Student: Which surface of the target does this antibody Fv cover? The target is the bacterial aromatic compound degradation protein PaaI: MTDTAATEMIHGLVPLSVTLGITADAAGPDEVVLSLDWAESLTTGGGVLHGGIVMALADTSGAVCAFLNLPEGAGGTTTIESKTNFFAATRSGTVKAHSRPLHVGRRVIVVETEIRGDNGKLAAKTIQSQAVL

The starting design is: VH: EVQLVQSGAEVKKPGESLKISCKGSGYGFYASYIGWVRQMPGKGLEWMGLIMIFIGRREYSPSFQGQVTISADKSITTAYLQWSSLKASDTAMYYCARSKGFWFLPLDSWGQGTLVTVSS VL: DIVMTQTPLSSPVTLGQPASISCRSSQSLEILIGLNGVSWLQQRPGQPPRLLIYEAYTRFSGVPDRFSGSGAGTDFTLKISRVEAEDVGVYYCMQDRVVPKTFGGGTKVEIK

Structure prediction before any mutation:
Amino acid sequence: MTDTAATEMIHGLVPLSVTLGITADAAGPDEVVLSLDWAESLTTGGGVLHGGIVMALADTSGAVCAFLNLPEGAGGTTTIESKTNFFAATRSGTVKAHSRPLHVGRRVIVVETEIRGDNGKLAAKTIQSQAVL
Amino acid sequence: EVQLVQSGAEVKKPGESLKISCKGSGYGFYASYIGWVRQMPGKGLEWMGLIMIFIGRREYSPSFQGQVTISADKSITTAYLQWSSLKASDTAMYYCARSKGFWFLPLDSWGQGTLVTVSS
Amino acid sequence: DIVMTQTPLSSPVTLGQPASISCRSSQSLEILIGLNGVSWLQQRPGQPPRLLIYEAYTRFSGVPDRFSGSGAGTDFTLKISRVEAEDVGVYYCMQDRVVPKTFGGGTKVEIK
């Protein structure tokens, strides 16, 4: 269920999201939900969605989530670190990144992102830390 | 590229209300902060405040907190600056300007300005 | 608020000669090592301001290479290598490090 305004926001903030065909289902301080369709051009050999593409989706989703939680007066956010654990391969359909804040501080925002395929099963999980600038 | 088109010049009397507009066009408006800048006759630039278009969050310079209201209607891609009661000292040129991105929010697009004249 | 102190107030320059404008901030504008939240704006007579330089050094799209920025921390400089007639106007530095943004007082560049 695509949110057109949220998608235009993501595309404006992250040009890579246009290149990868990322769309937004929701974007707010409590949750960001992004979608990416499997495509042959985004795979490893053997038809599995490339782990780097999954990481790009998660990074985009989590960075936007942190940005929407930016404290008053702050100059912006940037990524300190991001770690992804992979649990299942994606060979077709759509993956969704579901991001939510785990910690919103004056200096650091920590975001958790769950990547799920069409079957609803967890395919990957990312934890990332964002500096508040 | 976003273009910002502001509403036309205004001539007002002290005590009157006023709402001026800044309409954005082009791709990426929802990713934008829209800021307002005052330039009094013969003077430099003063930052008034901003609005983050997508979620409607506002931040004001302390000098302008409580003096003006910044708002937006994202359905028509328009930001607003308004006064409930104008003073002669509000006579100035008012610019809107856009920034976007996660950090380093330069004002990379500027409206043409709205001249507000407040006189008896 | 971060105070931006800009010098000189006026810079009359012979056509074709260089101009240099200084800006000093009351606090460091360093965001990350090598990255500083400073912009330079040009306001030609009767026109809105326009962005020339951001992040202290980076020319905005369409800005001629005779404009360059330098500096770090609290001290920043805008240089025009060879002033042309179209460069007449008022130049402002602005800090992008925090909100509220703040401007320098402006430098008027004019042909003498």

Tutor: It covers a largely hydrophobic patch formed by two helices, an adjoining glycine-rich loop and strand, and the C-terminus. All structures and binding effects here are computed predictions rather than measurements. H: and L: mark the antibody's heavy and light chains, each numbered sequentially, and target residues have no prefix.

Student: What does H:G28K do in CDR-H1?

Tutor: Predicted affinity decreases sharply. The glycine only grazes G12, and the lysine variant cannot be placed reliably, so contacts don't explain the drop.

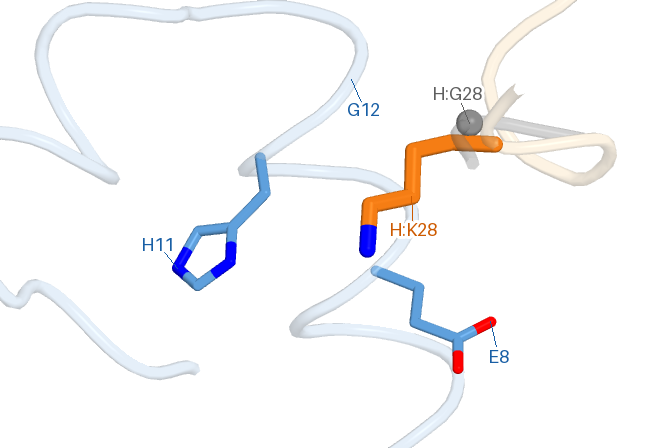
H:G28K near E8, H11 and G12, with the old residue gray, the new one orange and the target's residues blue. Each close-up shows one of several predicted models, with close polar atoms joined by dashes; the text goes by what most predictions agree on, which may be fewer bonds.

Student: What about H:Y30G + H:A31K + H:F102W?

Tutor: This variant ranks far lower. Originally, H:Y30 lies against A5, E8 and M9, and H:A31 against M9, G12 and L13. In CDR-H3, H:F102 sits in a pocket of L13, V14, A63, V64 and F67, its backbone hydrogen-bonded to that of T77. No dependable model of the new complex emerges, and the three effects can't be separated.

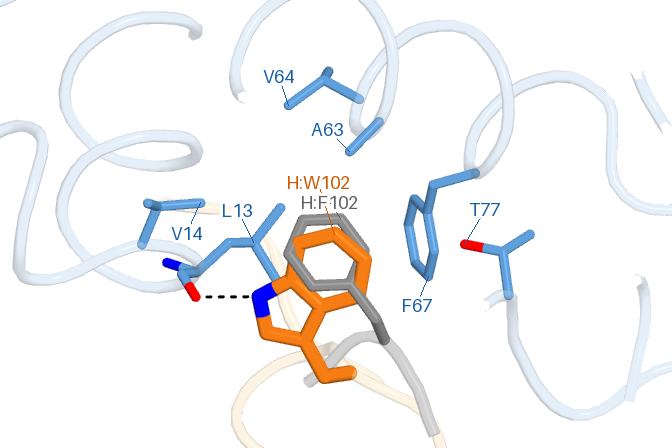
H:F102W with L13, V14, A63, V64, F67 and T77.

Student: And L:I31L, in CDR-L1?

Tutor: Predicted affinity is essentially unchanged. Either hydrophobic isomer rests on L133. H:Y27 gains a hydrogen bond to the H11 backbone without evident benefit, so the starting design stays.

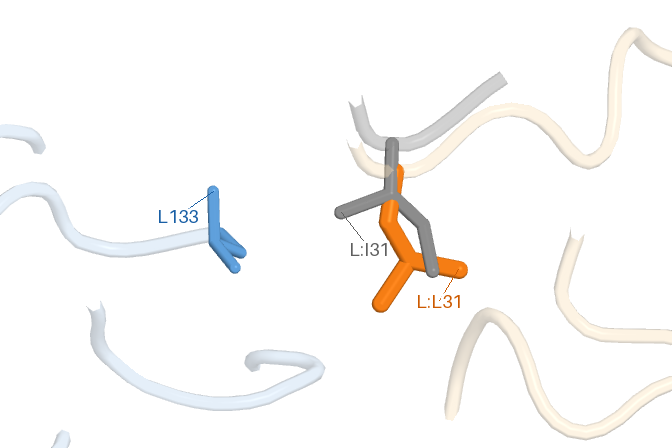
L:I31L beside L133.

Student: How does H:F102H fare?

Tutor: It ranks far lower, with no trustworthy binding geometry. Phenylalanine's pocket is nonpolar, so histidine's polar ring would probably give up water without finding good partners there.

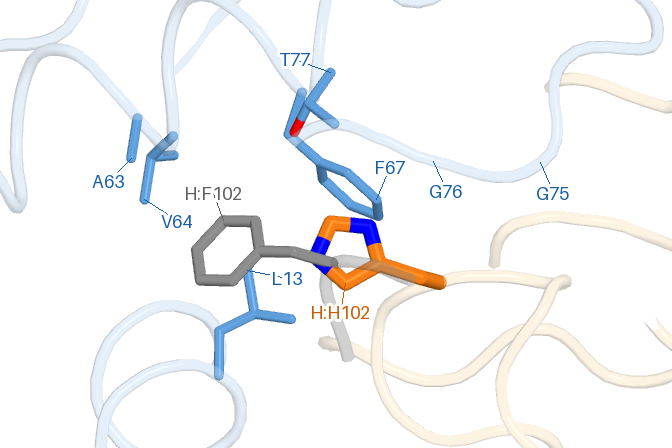
H:F102H, overlaid on the earlier design's pose, with L13, A63, V64 and F67.

Student: What happens with H:Y30V + H:A31V + H:F102L?

Tutor: Predicted affinity decreases steeply. All three replacements are hydrophobic, like much of the helix face and pocket the originals cover, yet the antibody's placement becomes uncertain. Shape presumably matters too, though no single change can be blamed.

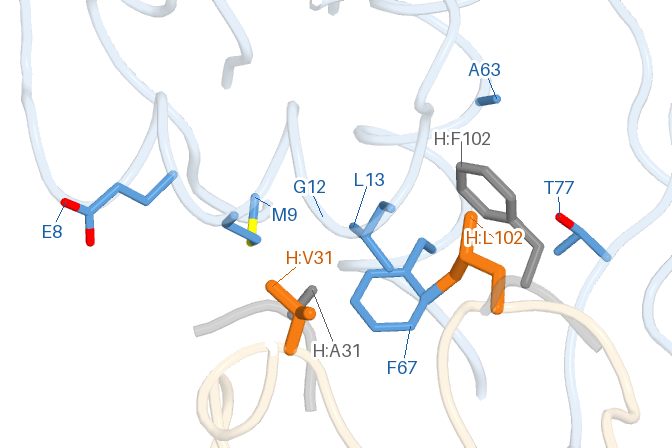
H:F102L and H:A31V with M9, G12, L13, A63 and F67.

Student: And H:F54H + H:R57I, in CDR-H2?

Tutor: The pair ranks much lower. H:F54 covers A5, A6, M9 and A27, while H:R57 hydrogen-bonds to the L70 backbone. Histidine is more polar than phenylalanine, and isoleucine's side chain cannot donate a hydrogen bond. Either could hurt, but there is no reliable structure to consult.

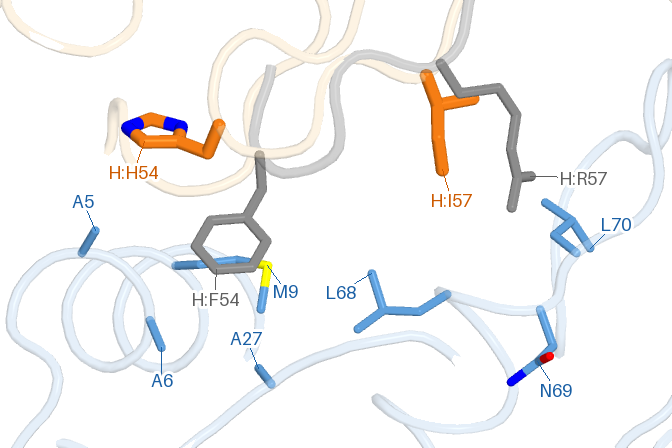
H:F54H + H:R57I, overlaid on the earlier design's pose, with A5, A6, M9, A27 and L70.

Student: What does H:Y30L + H:W103L do?

Tutor: Predicted affinity increases, making this the best design so far. In this model, H:L30 keeps A5 and M9 but leaves E8, and H:L103 keeps G76 but leaves L133. Neighbouring H:F104 gains contact with L70. The smaller side chains may let the loops settle better, though neither change is isolated.

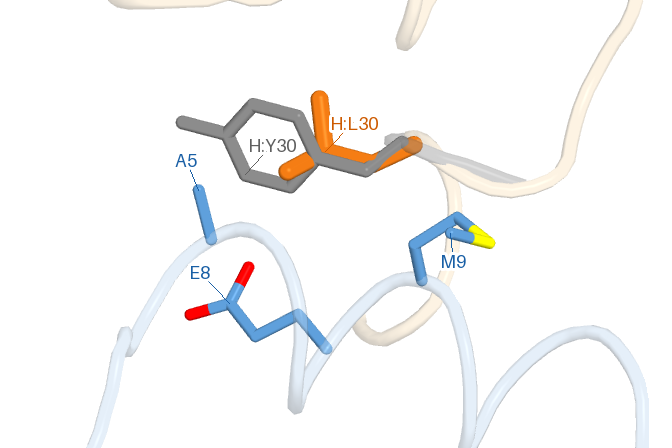
H:Y30L beside A5, E8 and M9.

Student: From there, what about H:Y33R + H:F104N + L:R97K?

Tutor: It ranks higher, and all three changes carry forward. H:R33 lies against F67 as the tyrosine does, and adds a hydrogen bond to the G75 backbone. H:N104 gives up phenylalanine's contacts with F67, L70 and A74, but still touches G75 and bonds to it backbone to backbone. In CDR-L3, L:K97 loses arginine's hydrogen bond to the L133 backbone and merely brushes G75 and L133. The glycine-rich loop's accessible backbone may suit polar partners, but the gain belongs to the set.

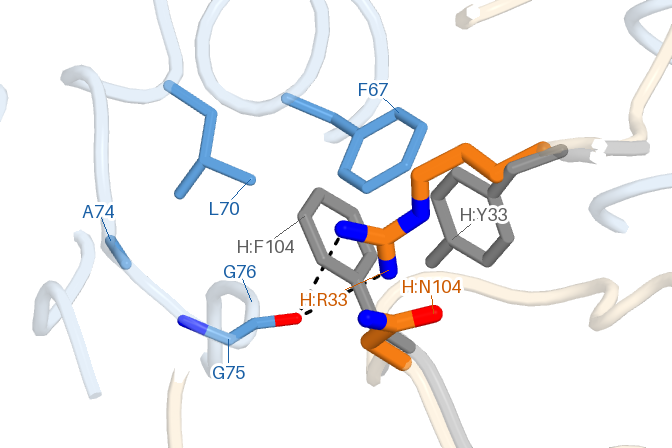
H:F104N and H:Y33R with F67, L70, A74 and G75.

Student: How does H:A31W compare?

Tutor: Predicted affinity decreases greatly. Alanine nestles against M9, G12 and L13, whereas tryptophan contacts E8 and M9. H:L30 also loses contact with that helix's E8 and M9, and L:V99 loses its backbone hydrogen bond with G73. The large ring probably doesn't fit over G12 and shifts the antibody.

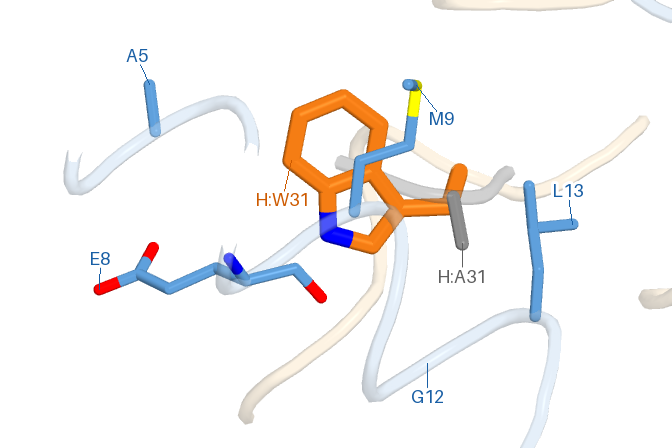
H:A31W with E8, M9, G12 and L13.

Student: And H:L30M + H:A31M + H:F102M?

Tutor: That variant ranks far lower. H:M30 loses A5, H:M31 keeps alanine's partners, and H:M102 loses V14 while retaining the rest of the pocket. Such modest contact differences don't account for so large a drop.

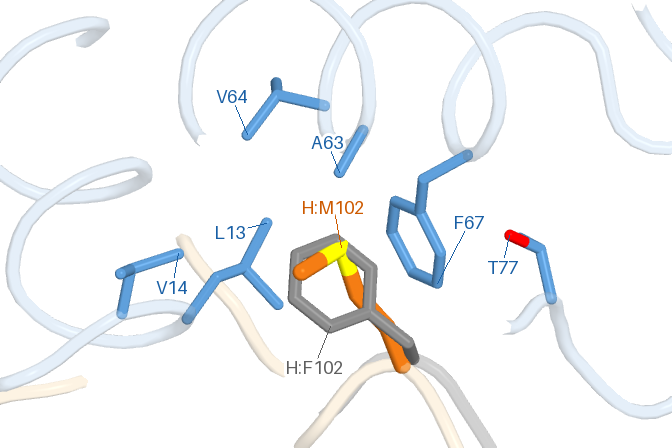
H:F102M with L13, V14, A63, V64, F67 and T77.

Student: What does H:F54Y do?

Tutor: It ranks about the same, so phenylalanine stays. Tyrosine keeps A5, A6, M9 and A27 and adds a hydrogen bond to the A27 backbone. That bond may only repay the cost of taking the hydroxyl out of water.

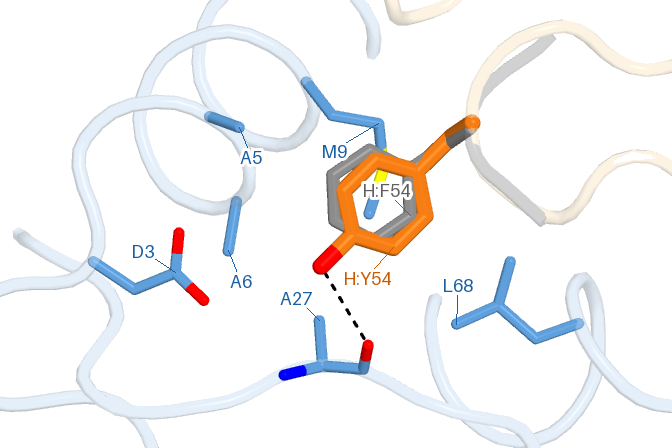
H:F54Y with A5, A6, M9 and A27.

Student: What about H:F102M alone?

Tutor: Predicted affinity increases, and this becomes the best design so far. Methionine keeps L13, V64, F67 and the T77 backbone bond, while losing V14 and A63. Elsewhere, H:R57 gains a hydrogen bond to the L68 backbone and H:L105 meets G75, although H:E59 comes close to the similarly charged E72. A flexible nonpolar chain may suit the pocket while letting nearby loops adjust. This also suggests that the triple-methionine variant suffers from H:L30M, H:A31M or both.

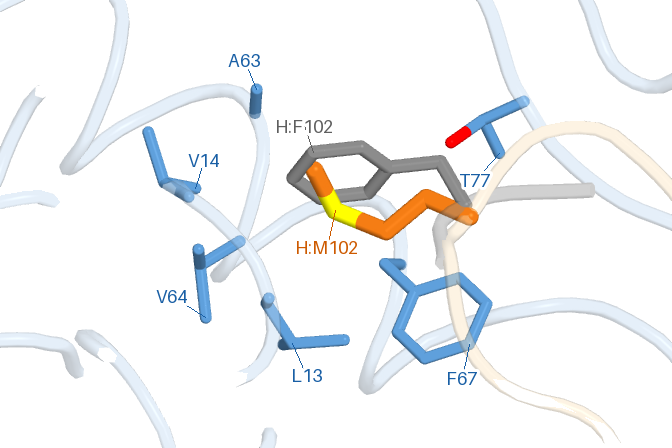
H:F102M among L13, V14, A63, V64, F67 and T77.

Student: How does H:G28K + H:L105F + L:K101L fare?

Tutor: It ranks much lower. H:K28 reaches E8 and G12, but H:Y27 loses both its packing and its hydrogen bond with H11, and H:R57 loses its bond to L68. H:F105 touches G75 just as leucine does, and neither L:K101 nor L:L101 contacts the target consistently. New contacts from H:I55 to P29 and from L:L32 to L133 apparently don't compensate.

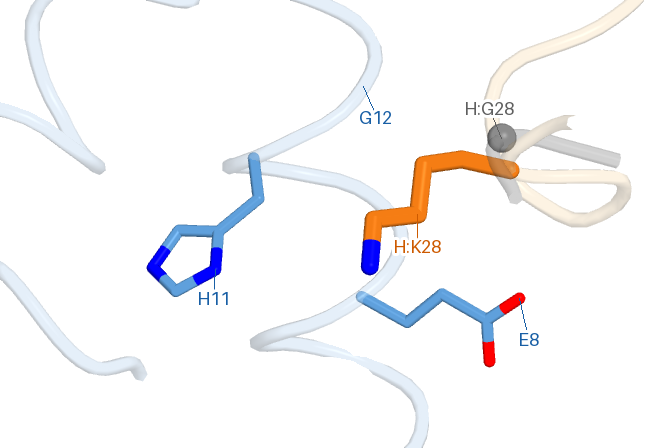
H:G28K with E8, H11 and G12.

Student: And H:G28K + H:F54Y?

Tutor: Predicted affinity decreases. H:Y54 adds contact with L68 and the A27 backbone bond, and H:N104 gains packing against G75. However, H:K28 again lies on E8 and G12, H:Y27 again leaves H11, and H:R57 loses its L68 bond. On earlier designs, H:F54Y alone is neutral and H:G28K alone is harmful, so lysine is the likelier cause, perhaps by reshaping CDR-H1.

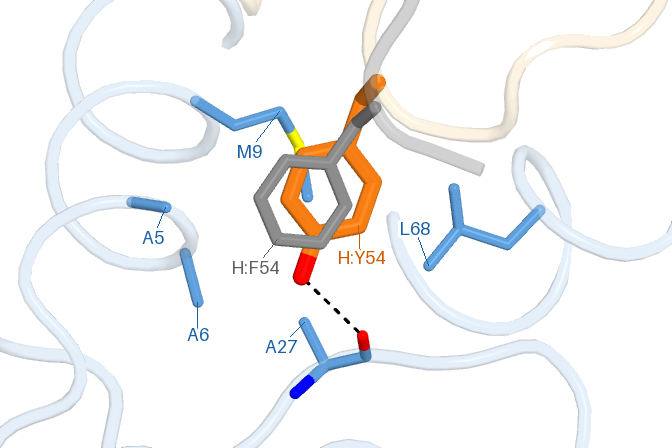
H:F54Y with A5, A6, M9, A27 and L68.

Student: Which design is best overall?

Tutor: The one carrying H:Y30L + H:Y33R + H:F102M + H:W103L + H:F104N + L:R97K. It ranks far higher than the start, and its interface is predicted with confidence. Its sequence is: VH: EVQLVQSGAEVKKPGESLKISCKGSGYGFLASRIGWVRQMPGKGLEWMGLIMIFIGRREYSPSFQGQVTISADKSITTAYLQWSSLKASDTAMYYCARSKGMLNLPLDSWGQGTLVTVSS VL: DIVMTQTPLSSPVTLGQPASISCRSSQSLEILIGLNGVSWLQQRPGQPPRLLIYEAYTRFSGVPDRFSGSGAGTDFTLKISRVEAEDVGVYYCMQDKVVPKTFGGGTKVEIK

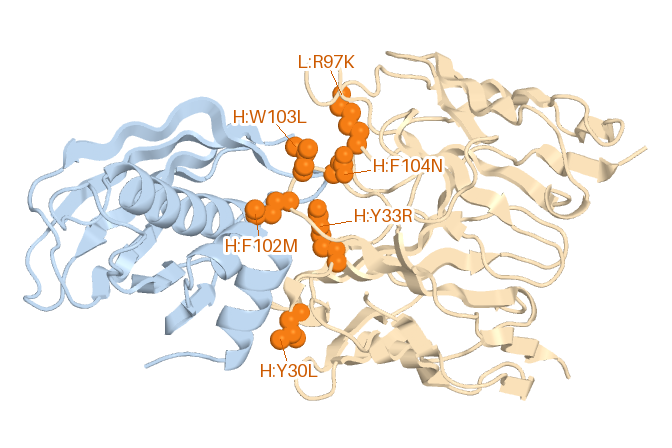
The final complex, with the target pale blue, the binder pale orange and side chains that differ from the start as orange spheres.

Student: So what does this target want from a binder?

Tutor: On the helices, the predictions favor nonpolar side chains of the right size: H:M102 against L13, V64 and F67, H:L30 on A5 and M9, little H:A31 over G12, and H:F54 or H:Y54 by A6 and A27. They also favor keeping H:G28 beside H:Y27, which holds H11.

From L68 to T77, they favor hydrogen bonds to the target's backbone, made by H:R33, H:R57, H:E59 and the main chains of H:M102 and L:V99. Aliphatic H:L103 and L:I31 cover L133 in the final model.

They argue against lysine in place of H:G28, a bulky ring in place of H:A31 and histidine in the hydrophobic pocket. An extra hydrogen bond or contact doesn't by itself increase predicted affinity.